Reading the interface between a minibinder and TraB

The starting design is an 89-residue minibinder that lays its second and third helices against the conjugal transfer protein TraB from Desulfovibrionaceae.

The target sequence, possibly one domain of the protein: MDKYQKQALQVAKEVVIKFIEVGRISPSNFGQNFDVIYKDIMRTMTGETAGDGSREEELAQKETDKDA

The starting binder: SNVMEELKELLEMVKELTPAELKDYKEASAHVGKTFGNFLNKPIAEVLEKYGGLTEEAIEEIEDIIENYGSVFIDIMKFFIKVIKKKYQ

This is the structural model for those sequences.
């Protein structure tokens, strides 16, 4: 795993645990919530590259030509 | 790097569950496990594509993936056990 994936996974864990603690996440909605939270963190950590205002409306963020 | 200690803690907590608590634990574990199984599909497939199959290098990278997801799975399950025990106290 790359460094950003490891960090995003750890942050997602901490956020999800807080939501479980306050009763916002349960086993039945865990997968949906974890997926949304992880993706939001990854998008934030990879920054503006995928969020360049011209056409990045929804695309698979890893598709941007940031380093290939 | 202390995944073995985290696993030991989880197993000690599971060992002390009542039948009702264990039933709830198994339900939570199924949901979290399904989620993490889905999360593992893409990074594992990418490693296999990178190395052209299950080479020694691919195995090393897959082991790293499994360790990182395993540590997170254990921490989440330990917290669900706390919630489950509180429900039945």
């Amino acid at each position: 795993m790359d460094k950003y994936q490891k960090q995003a996974l750890q942050v997602a864990k901490e956020v999800v645990i807080k939501f479980i603690e306050v009763g916002r996440i349960s086993p039945s909605n865990f997968g949906q919530n974890f997926d949304v939270i992880y993706k939001d963190i990854m998008r934030t950590m990879t920054g503006e590259t995928a969020g360049d205002g011209s056409r990045e409306e929804e695309l698979a963020q890893k598709e941007t030509d940031k380093d290939a | 790097s202390n995944v073995m200690e985290e696993l030991k803690e989880l197993l000690e907590m599971v060992k002390e569950l009542t039948p009702a608590e264990l039933k709830d634990y198994k339900e939570a574990s199924a949901h979290v496990g399904k989620t993490f199984g889905n999360f593992l599909n893409k990074p594992i497939a990418e490693v296999l594509e990178k190395y052209g199959g299950l080479t020694e290098e691919a195995i090393e990278e897959i082991e790293d993936i499994i360790e990182n997801y395993g540590s997170v799975f254990i921490d989440i399950m330990k917290f669900f056990i706390k919630v489950i025990k509180k429900k039945y106290q």

However plausible they look, all the structures and binding effects here are computed, and none is measured.

On binder helix 2, Ala28 and His31 meet the target loop at Pro27, while Val32, Thr35, Phe36 and Phe39 cover the stretch bearing target Phe30, Phe34 and Tyr38. Helix 3 runs from target Met1 past Leu9 and Lys13 to Ile20, with salt bridges from binder Asp64 and Asp75 to target Lys6 and Lys13, respectively. Each trial alters the best design so far, the parent sequence.

Does changing Asn68 to Tyr in helix 3 gain or lose affinity? It is predicted to lose affinity. Tyrosine keeps asparagine's contacts with target Met1 and Lys6, reaches Leu9, and hydrogen bonds to Gln10 and the Lys6 backbone. However, binder Asp64 loses its hydrogen bond to the Met1 backbone, so the ring may fit at its neighbours' expense.

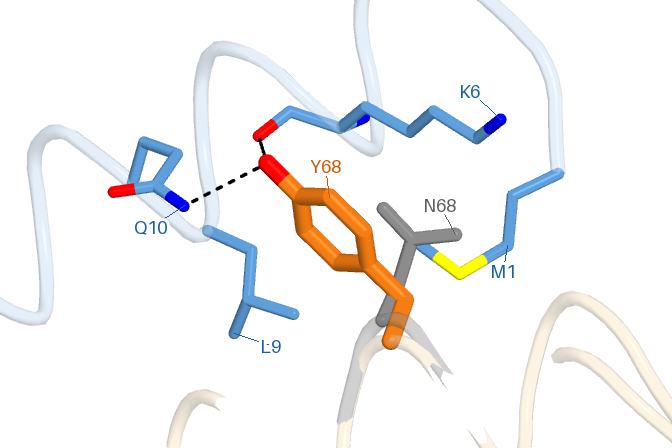
Asn68 to Tyr, with the old side chain gray, the new one orange, and target Met1, Lys6, Leu9 and Gln10 blue. Here and below, any dashes link polar atoms that lie close in one sampled model; the discussion ignores those that don't recur across predictions.

In which direction do Ile65 to Met and Val72 to Arg together push binding? Sharply downward, in the prediction. In the parent, these helix 3 residues touch target Met1 and the Leu9 and Lys13 pair, respectively; the variant cannot be placed reliably. Arginine beside a lysine may be repelled, but neither substitution is tested alone.

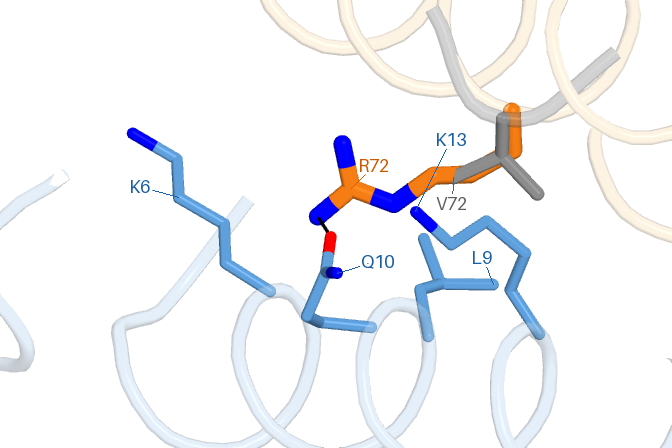
Val72 to Arg, with target Lys6, Leu9, Gln10 and Lys13.

Should we expect Tyr69 to Val to keep, gain or lose binding? It is likely to gain binding. Tyrosine lies against target Met1 and Leu9, which valine only grazes. Binder Phe39 now reaches Leu9 and leaves target Asp35, suggesting that a smaller residue on helix 3 lets helix 2 settle against hydrophobic surface. Val69 joins the parent sequence.

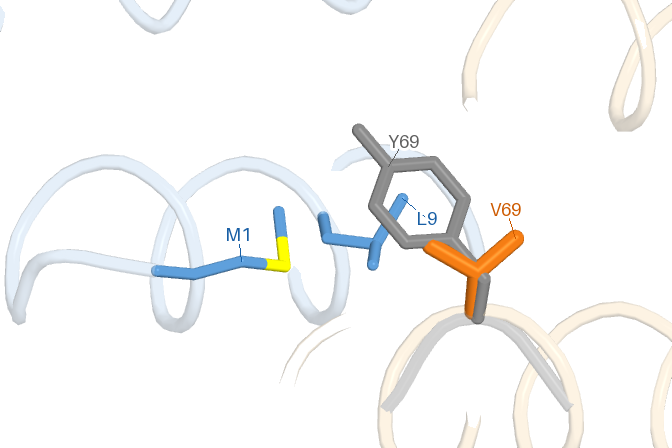
Tyr69 to Val, with target Met1 and Leu9.

Is Asn68 to Asp a gain, a loss or neutral? Neutral, as modelled. Simple contact with target Lys6 becomes a salt bridge, and the aspartate touches Met1, but binder Asp64 loses its hydrogen bond there. These effects may cancel, and Asn68 stays.

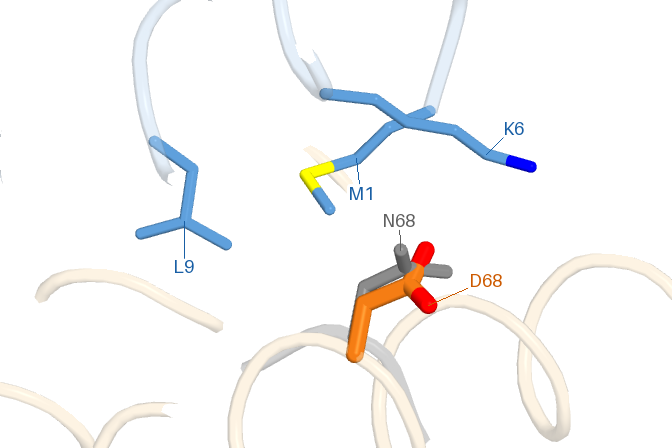
Asn68 to Asp, with target Met1, Lys6 and Leu9.

What's the verdict on Phe80 to Tyr? Predicted binding is about unchanged. Late in helix 3, phenylalanine sits among target Ile20, Ser26, Pro27 and Phe30. With the added hydroxyl, the binder shifts and the ring retains only Ile20 and Pro27. The contacts don't explain this tolerance. Phe80 is kept.

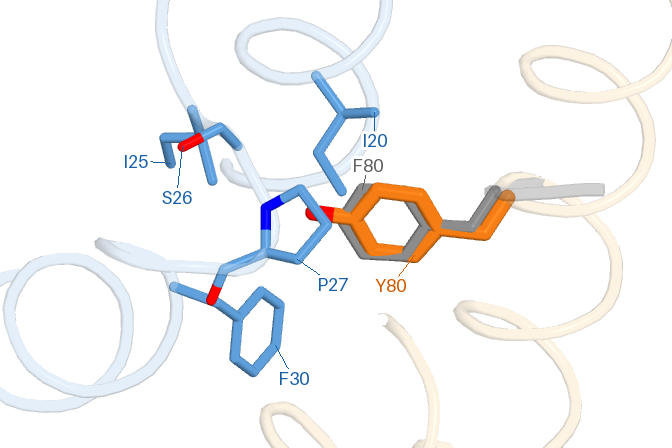
Phe80 to Tyr, with target Ile20, Ile25, Ser26, Pro27 and Phe30.

Does pairing Leu7 to Tyr with Asp64 to Ile gain or lose affinity? It gains predicted affinity. Position 7, in helix 1, has no lasting target contact before or after, while Ile64 gives up the hydrogen bond to target Met1 and the salt bridge to Lys6. The contacts offer no explanation, and neither substitution can claim the credit alone. Both are carried forward.

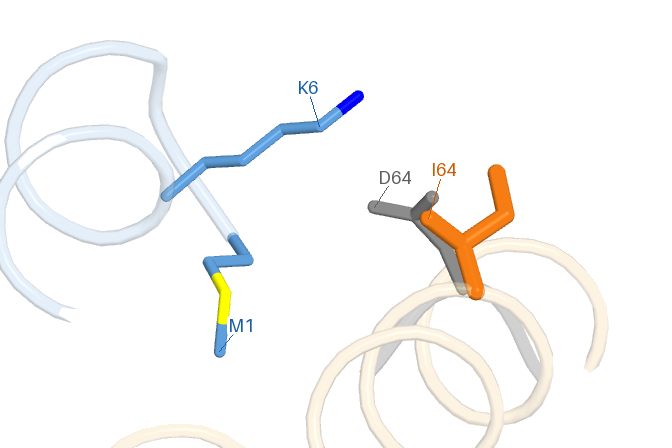
Asp64 to Ile, with target Met1 and Lys6.

Which way does Phe36 to Leu push binding? Steeply downward, by the computation. The helix 2 ring nestles against target Phe30 and Phe34, and with leucine no dependable arrangement emerges. Leucine is also hydrophobic, so the ring's size and flat face probably matter.

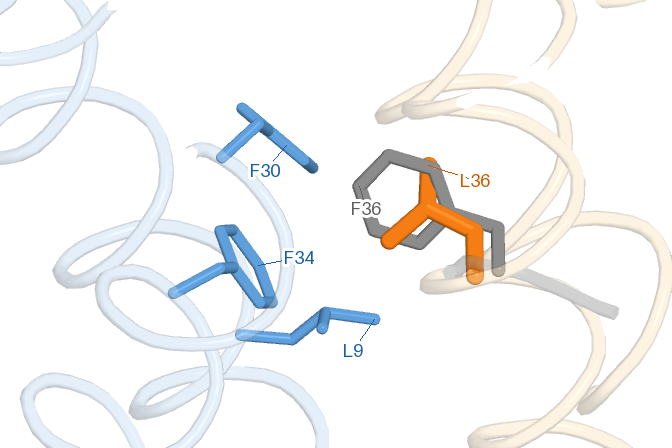
Phe36 to Leu, with target Leu9, Phe30 and Phe34.

Would you expect Phe79 to Thr to keep, gain or lose binding? It is expected to lose a great deal. From helix 3, phenylalanine covers target Ile17, Ile20 and Glu21, whereas the variant finds no convincing placement. A hydroxyl may be poor company for those isoleucines.

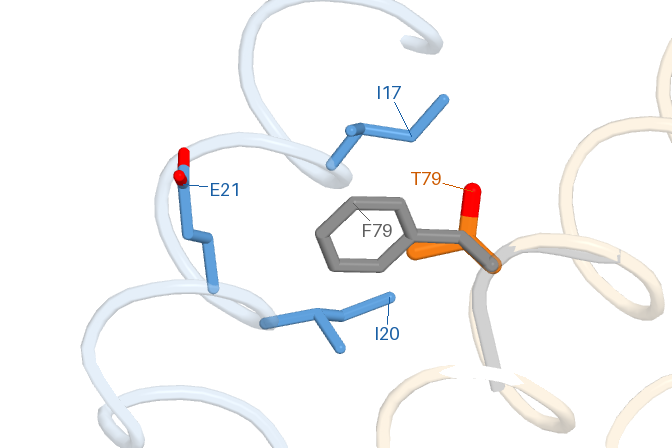
Phe79 to Thr, with the variant laid onto the earlier design's pose beside target Ile17, Ile20 and Glu21.

How would you label His31 to Leu: gain, loss or neutral? A large predicted loss. Histidine on helix 2 touches target Pro27 and Ser28; leucine keeps only Pro27, and the binder moves. A flat, polar ring may suit this loop better than a branched hydrocarbon.

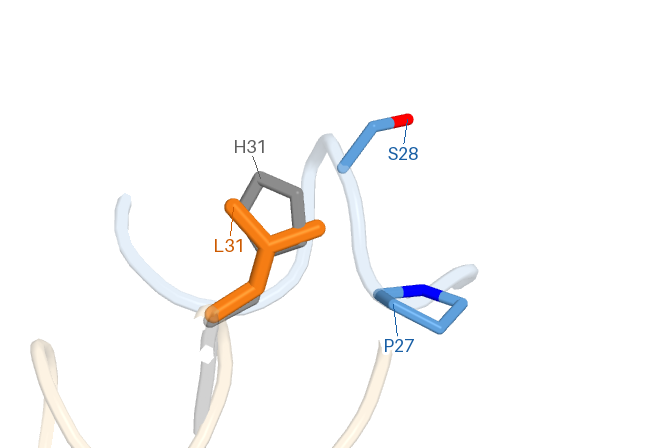
His31 to Leu, with target Pro27 and Ser28.

What's the verdict on Asn68 to Ser with Phe80 to Pro? Very unfavourable, with much weaker binding predicted. The parent's Asn68 touches target Lys6 and its Phe80 lies between target Ile20 and the loop, but the variant's position is uncertain. Proline removes the aromatic ring and tends to disrupt helices, making it the likelier cause, though this trial cannot separate the two.

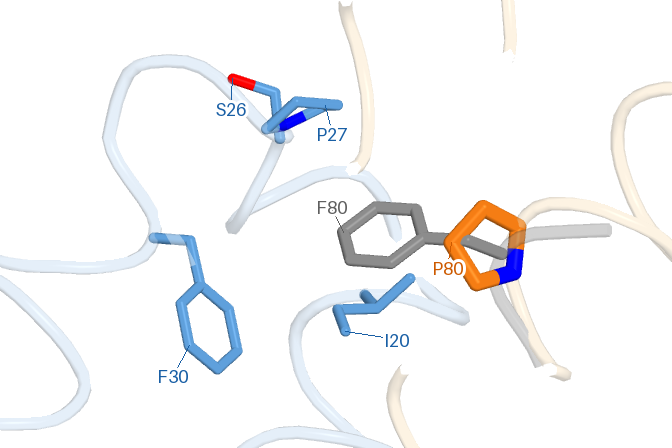
Phe80 to Pro, with the variant laid onto the earlier design's pose beside target Ile20, Ser26, Pro27 and Phe30.

Does Val69 to Met gain or lose affinity? Computed affinity falls a long way. Methionine presses against target Met1 and Leu9, where valine hardly reaches, and binder Phe39 loses Leu9. As with tyrosine, a larger residue here seems to keep Phe39 from a more useful contact.

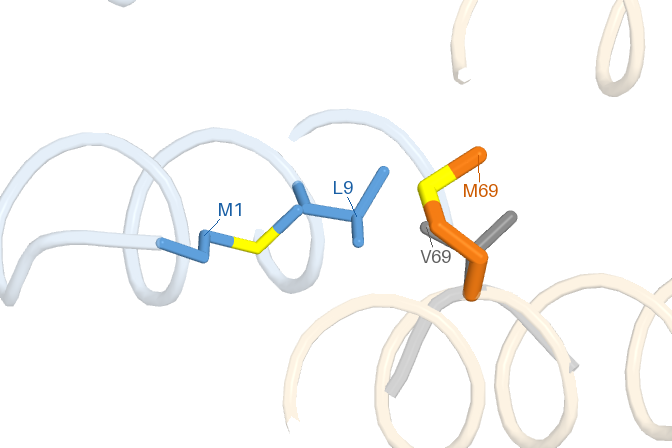
Val69 to Met, with target Met1 and Leu9.

In which direction does Phe79 to Val push binding? Upward, in the prediction. Valine keeps target Ile17 and Ile20 and lets go of Glu21. It has nearly threonine's shape, with a methyl in place of the hydroxyl, which suggests that this patch rewards nonpolar character more than bulk. Val79 enters the parent sequence.

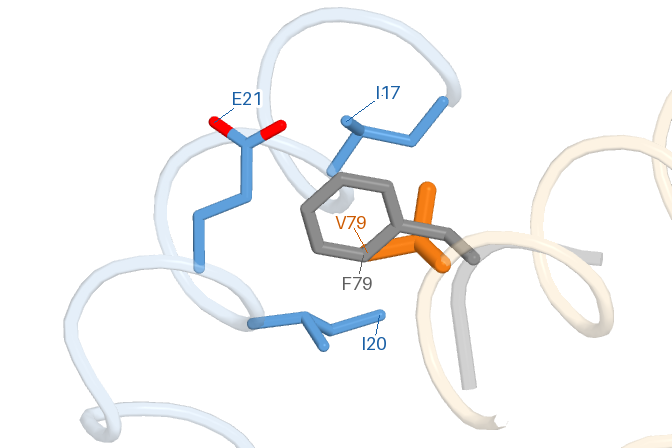
Phe79 to Val, with target Ile17, Ile20 and Glu21.

Is Val32 to Tyr expected to keep, gain or lose binding? It is expected to lose heavily. Both side chains reach target Phe30 from helix 2, but with tyrosine the binder shifts and its Phe80 parts from Phe30. The larger ring probably crowds a snug site.

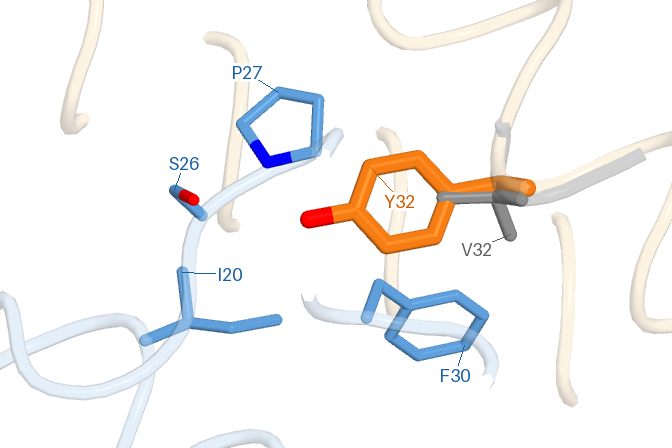
Val32 to Tyr, with the old binder laid onto the new pose beside target Ile20, Ser26, Pro27 and Phe30.

Is Ile64 to Asp a gain, a loss or neutral? Neutral for modelled binding. Where isoleucine makes no steady contact, aspartate restores the hydrogen bond to target Met1 and the salt bridge to Lys6, perhaps merely replacing bonds to water. This hints that Tyr7 mattered in the earlier pair, although the parent has since changed. Ile64 stays.

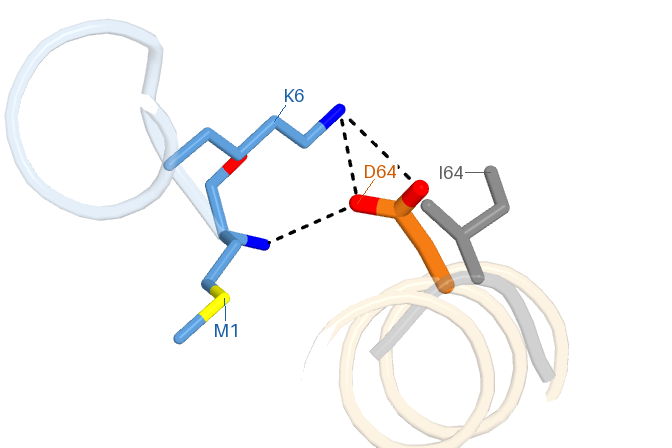
Ile64 to Asp, with target Met1 and Lys6.

What's the verdict on His31 to Tyr with Val72 to Gln? Strongly unfavourable for predicted binding. Tyrosine keeps target Pro27 and Ser28, glutamine adds target Gln10 to Leu9 and Lys13, and the binder changes position. A polar amide beside Leu9 may be costly, but either substitution could be responsible.

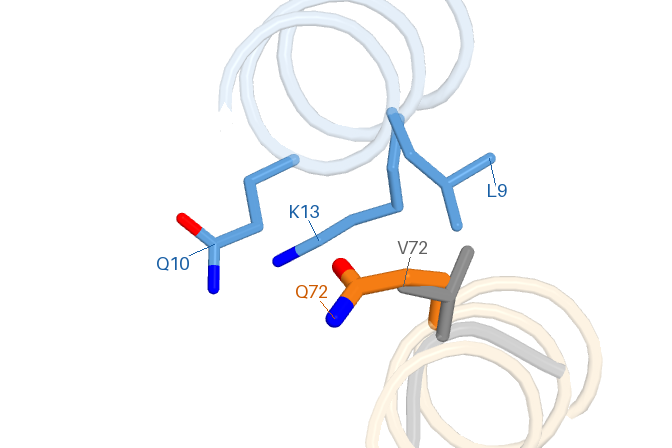
Val72 to Gln, with the old binder laid onto the new pose beside target Leu9, Gln10 and Lys13.

Does Val79 to His gain or lose affinity? It is predicted to lose affinity. Histidine keeps target Ile17 and hydrogen bonds to Glu21, but abandons Ile20. As with threonine, polarity seems a poor exchange for hydrophobic contact here.

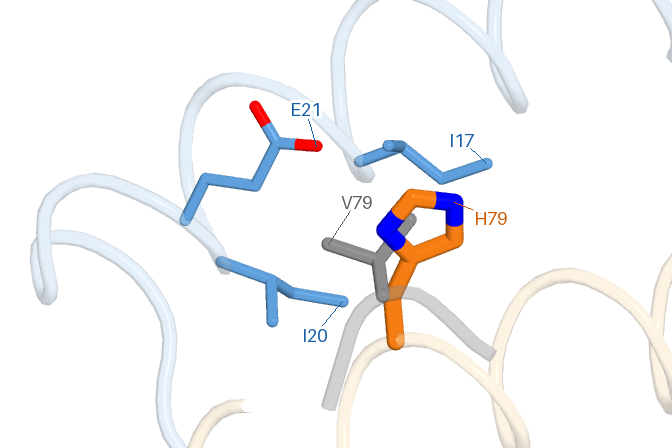
Val79 to His, with target Ile17, Ile20 and Glu21.

Which way do His31 to Leu and Phe36 to Ser together push binding? Downward, as computed. Leu31 keeps target Pro27 but not Ser28, and Ser36 gives up target Phe30 and Phe34. The binder shifts, bringing its Phe73 against both rings and its Val72 against Phe34. That rearrangement may soften the loss.

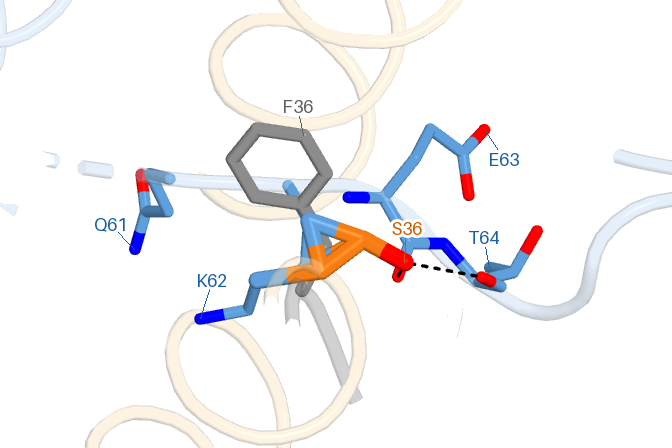
Phe36 to Ser, with the old binder laid onto the new pose and target Gln61, Lys62, Glu63 and Thr64 drawn.

Should Val72 to Trp keep, gain or lose binding? A large loss is expected. Tryptophan retains valine's contacts with target Leu9 and Lys13 and extends to Phe30 and Phe34. Binder Phe36 loses both rings and Thr35 loses Phe34, so the indole apparently displaces helix 2 from its partners.

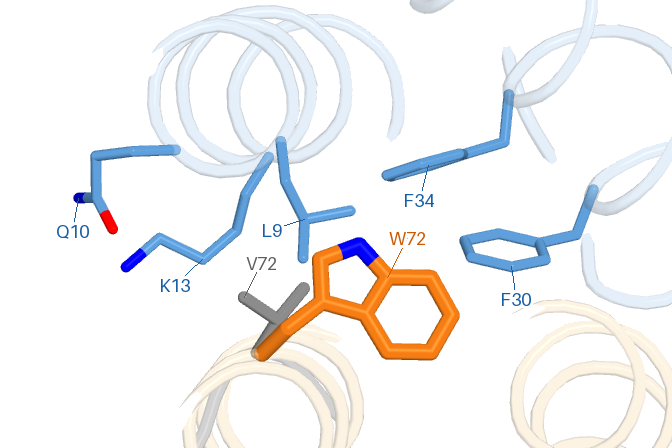
Val72 to Trp, with target Leu9, Gln10, Lys13, Phe30 and Phe34.

The best design overall carries Leu7 to Tyr, Asp64 to Ile, Tyr69 to Val and Phe79 to Val. It is predicted to bind far better than the start, with a confidently modelled interface.

Its sequence: SNVMEEYKELLEMVKELTPAELKDYKEASAHVGKTFGNFLNKPIAEVLEKYGGLTEEAIEEIEIIIENVGSVFIDIMKVFIKVIKKKYQ

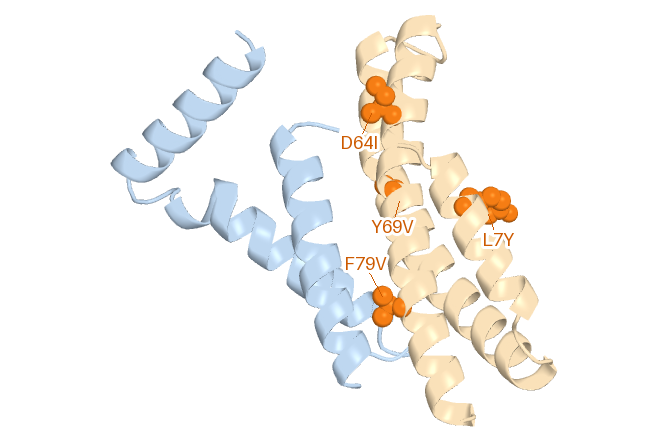
The whole final complex, with the target pale blue, the binder pale orange and the side chains that differ from the start as orange spheres.

What, then, does this target want? On binder helix 2, the predictions favor aromatic Phe36 against target Phe30 and Phe34, small Val32 beside Phe30, His31 at the Pro27 loop, and Phe39 free to reach target Leu9. On helix 3, they favor compact hydrophobic residues: Val69 leaving room near target Leu9, Val72 against Leu9 and Lys13, and Val79 against Ile17 and Ile20. Binder position 80 accepts phenylalanine or tyrosine. The salt bridge from binder Asp75 to target Lys13 persists but is untested, while bridges to target Lys6 bring no clear predicted benefit.

The predictions argue against bulk at binder positions 32, 68, 69 and 72, polar residues at 79, and removal of the rings at 31 and 36. They favor side chains that fit their own patch of the target while leaving their neighbours' hydrophobic contacts intact.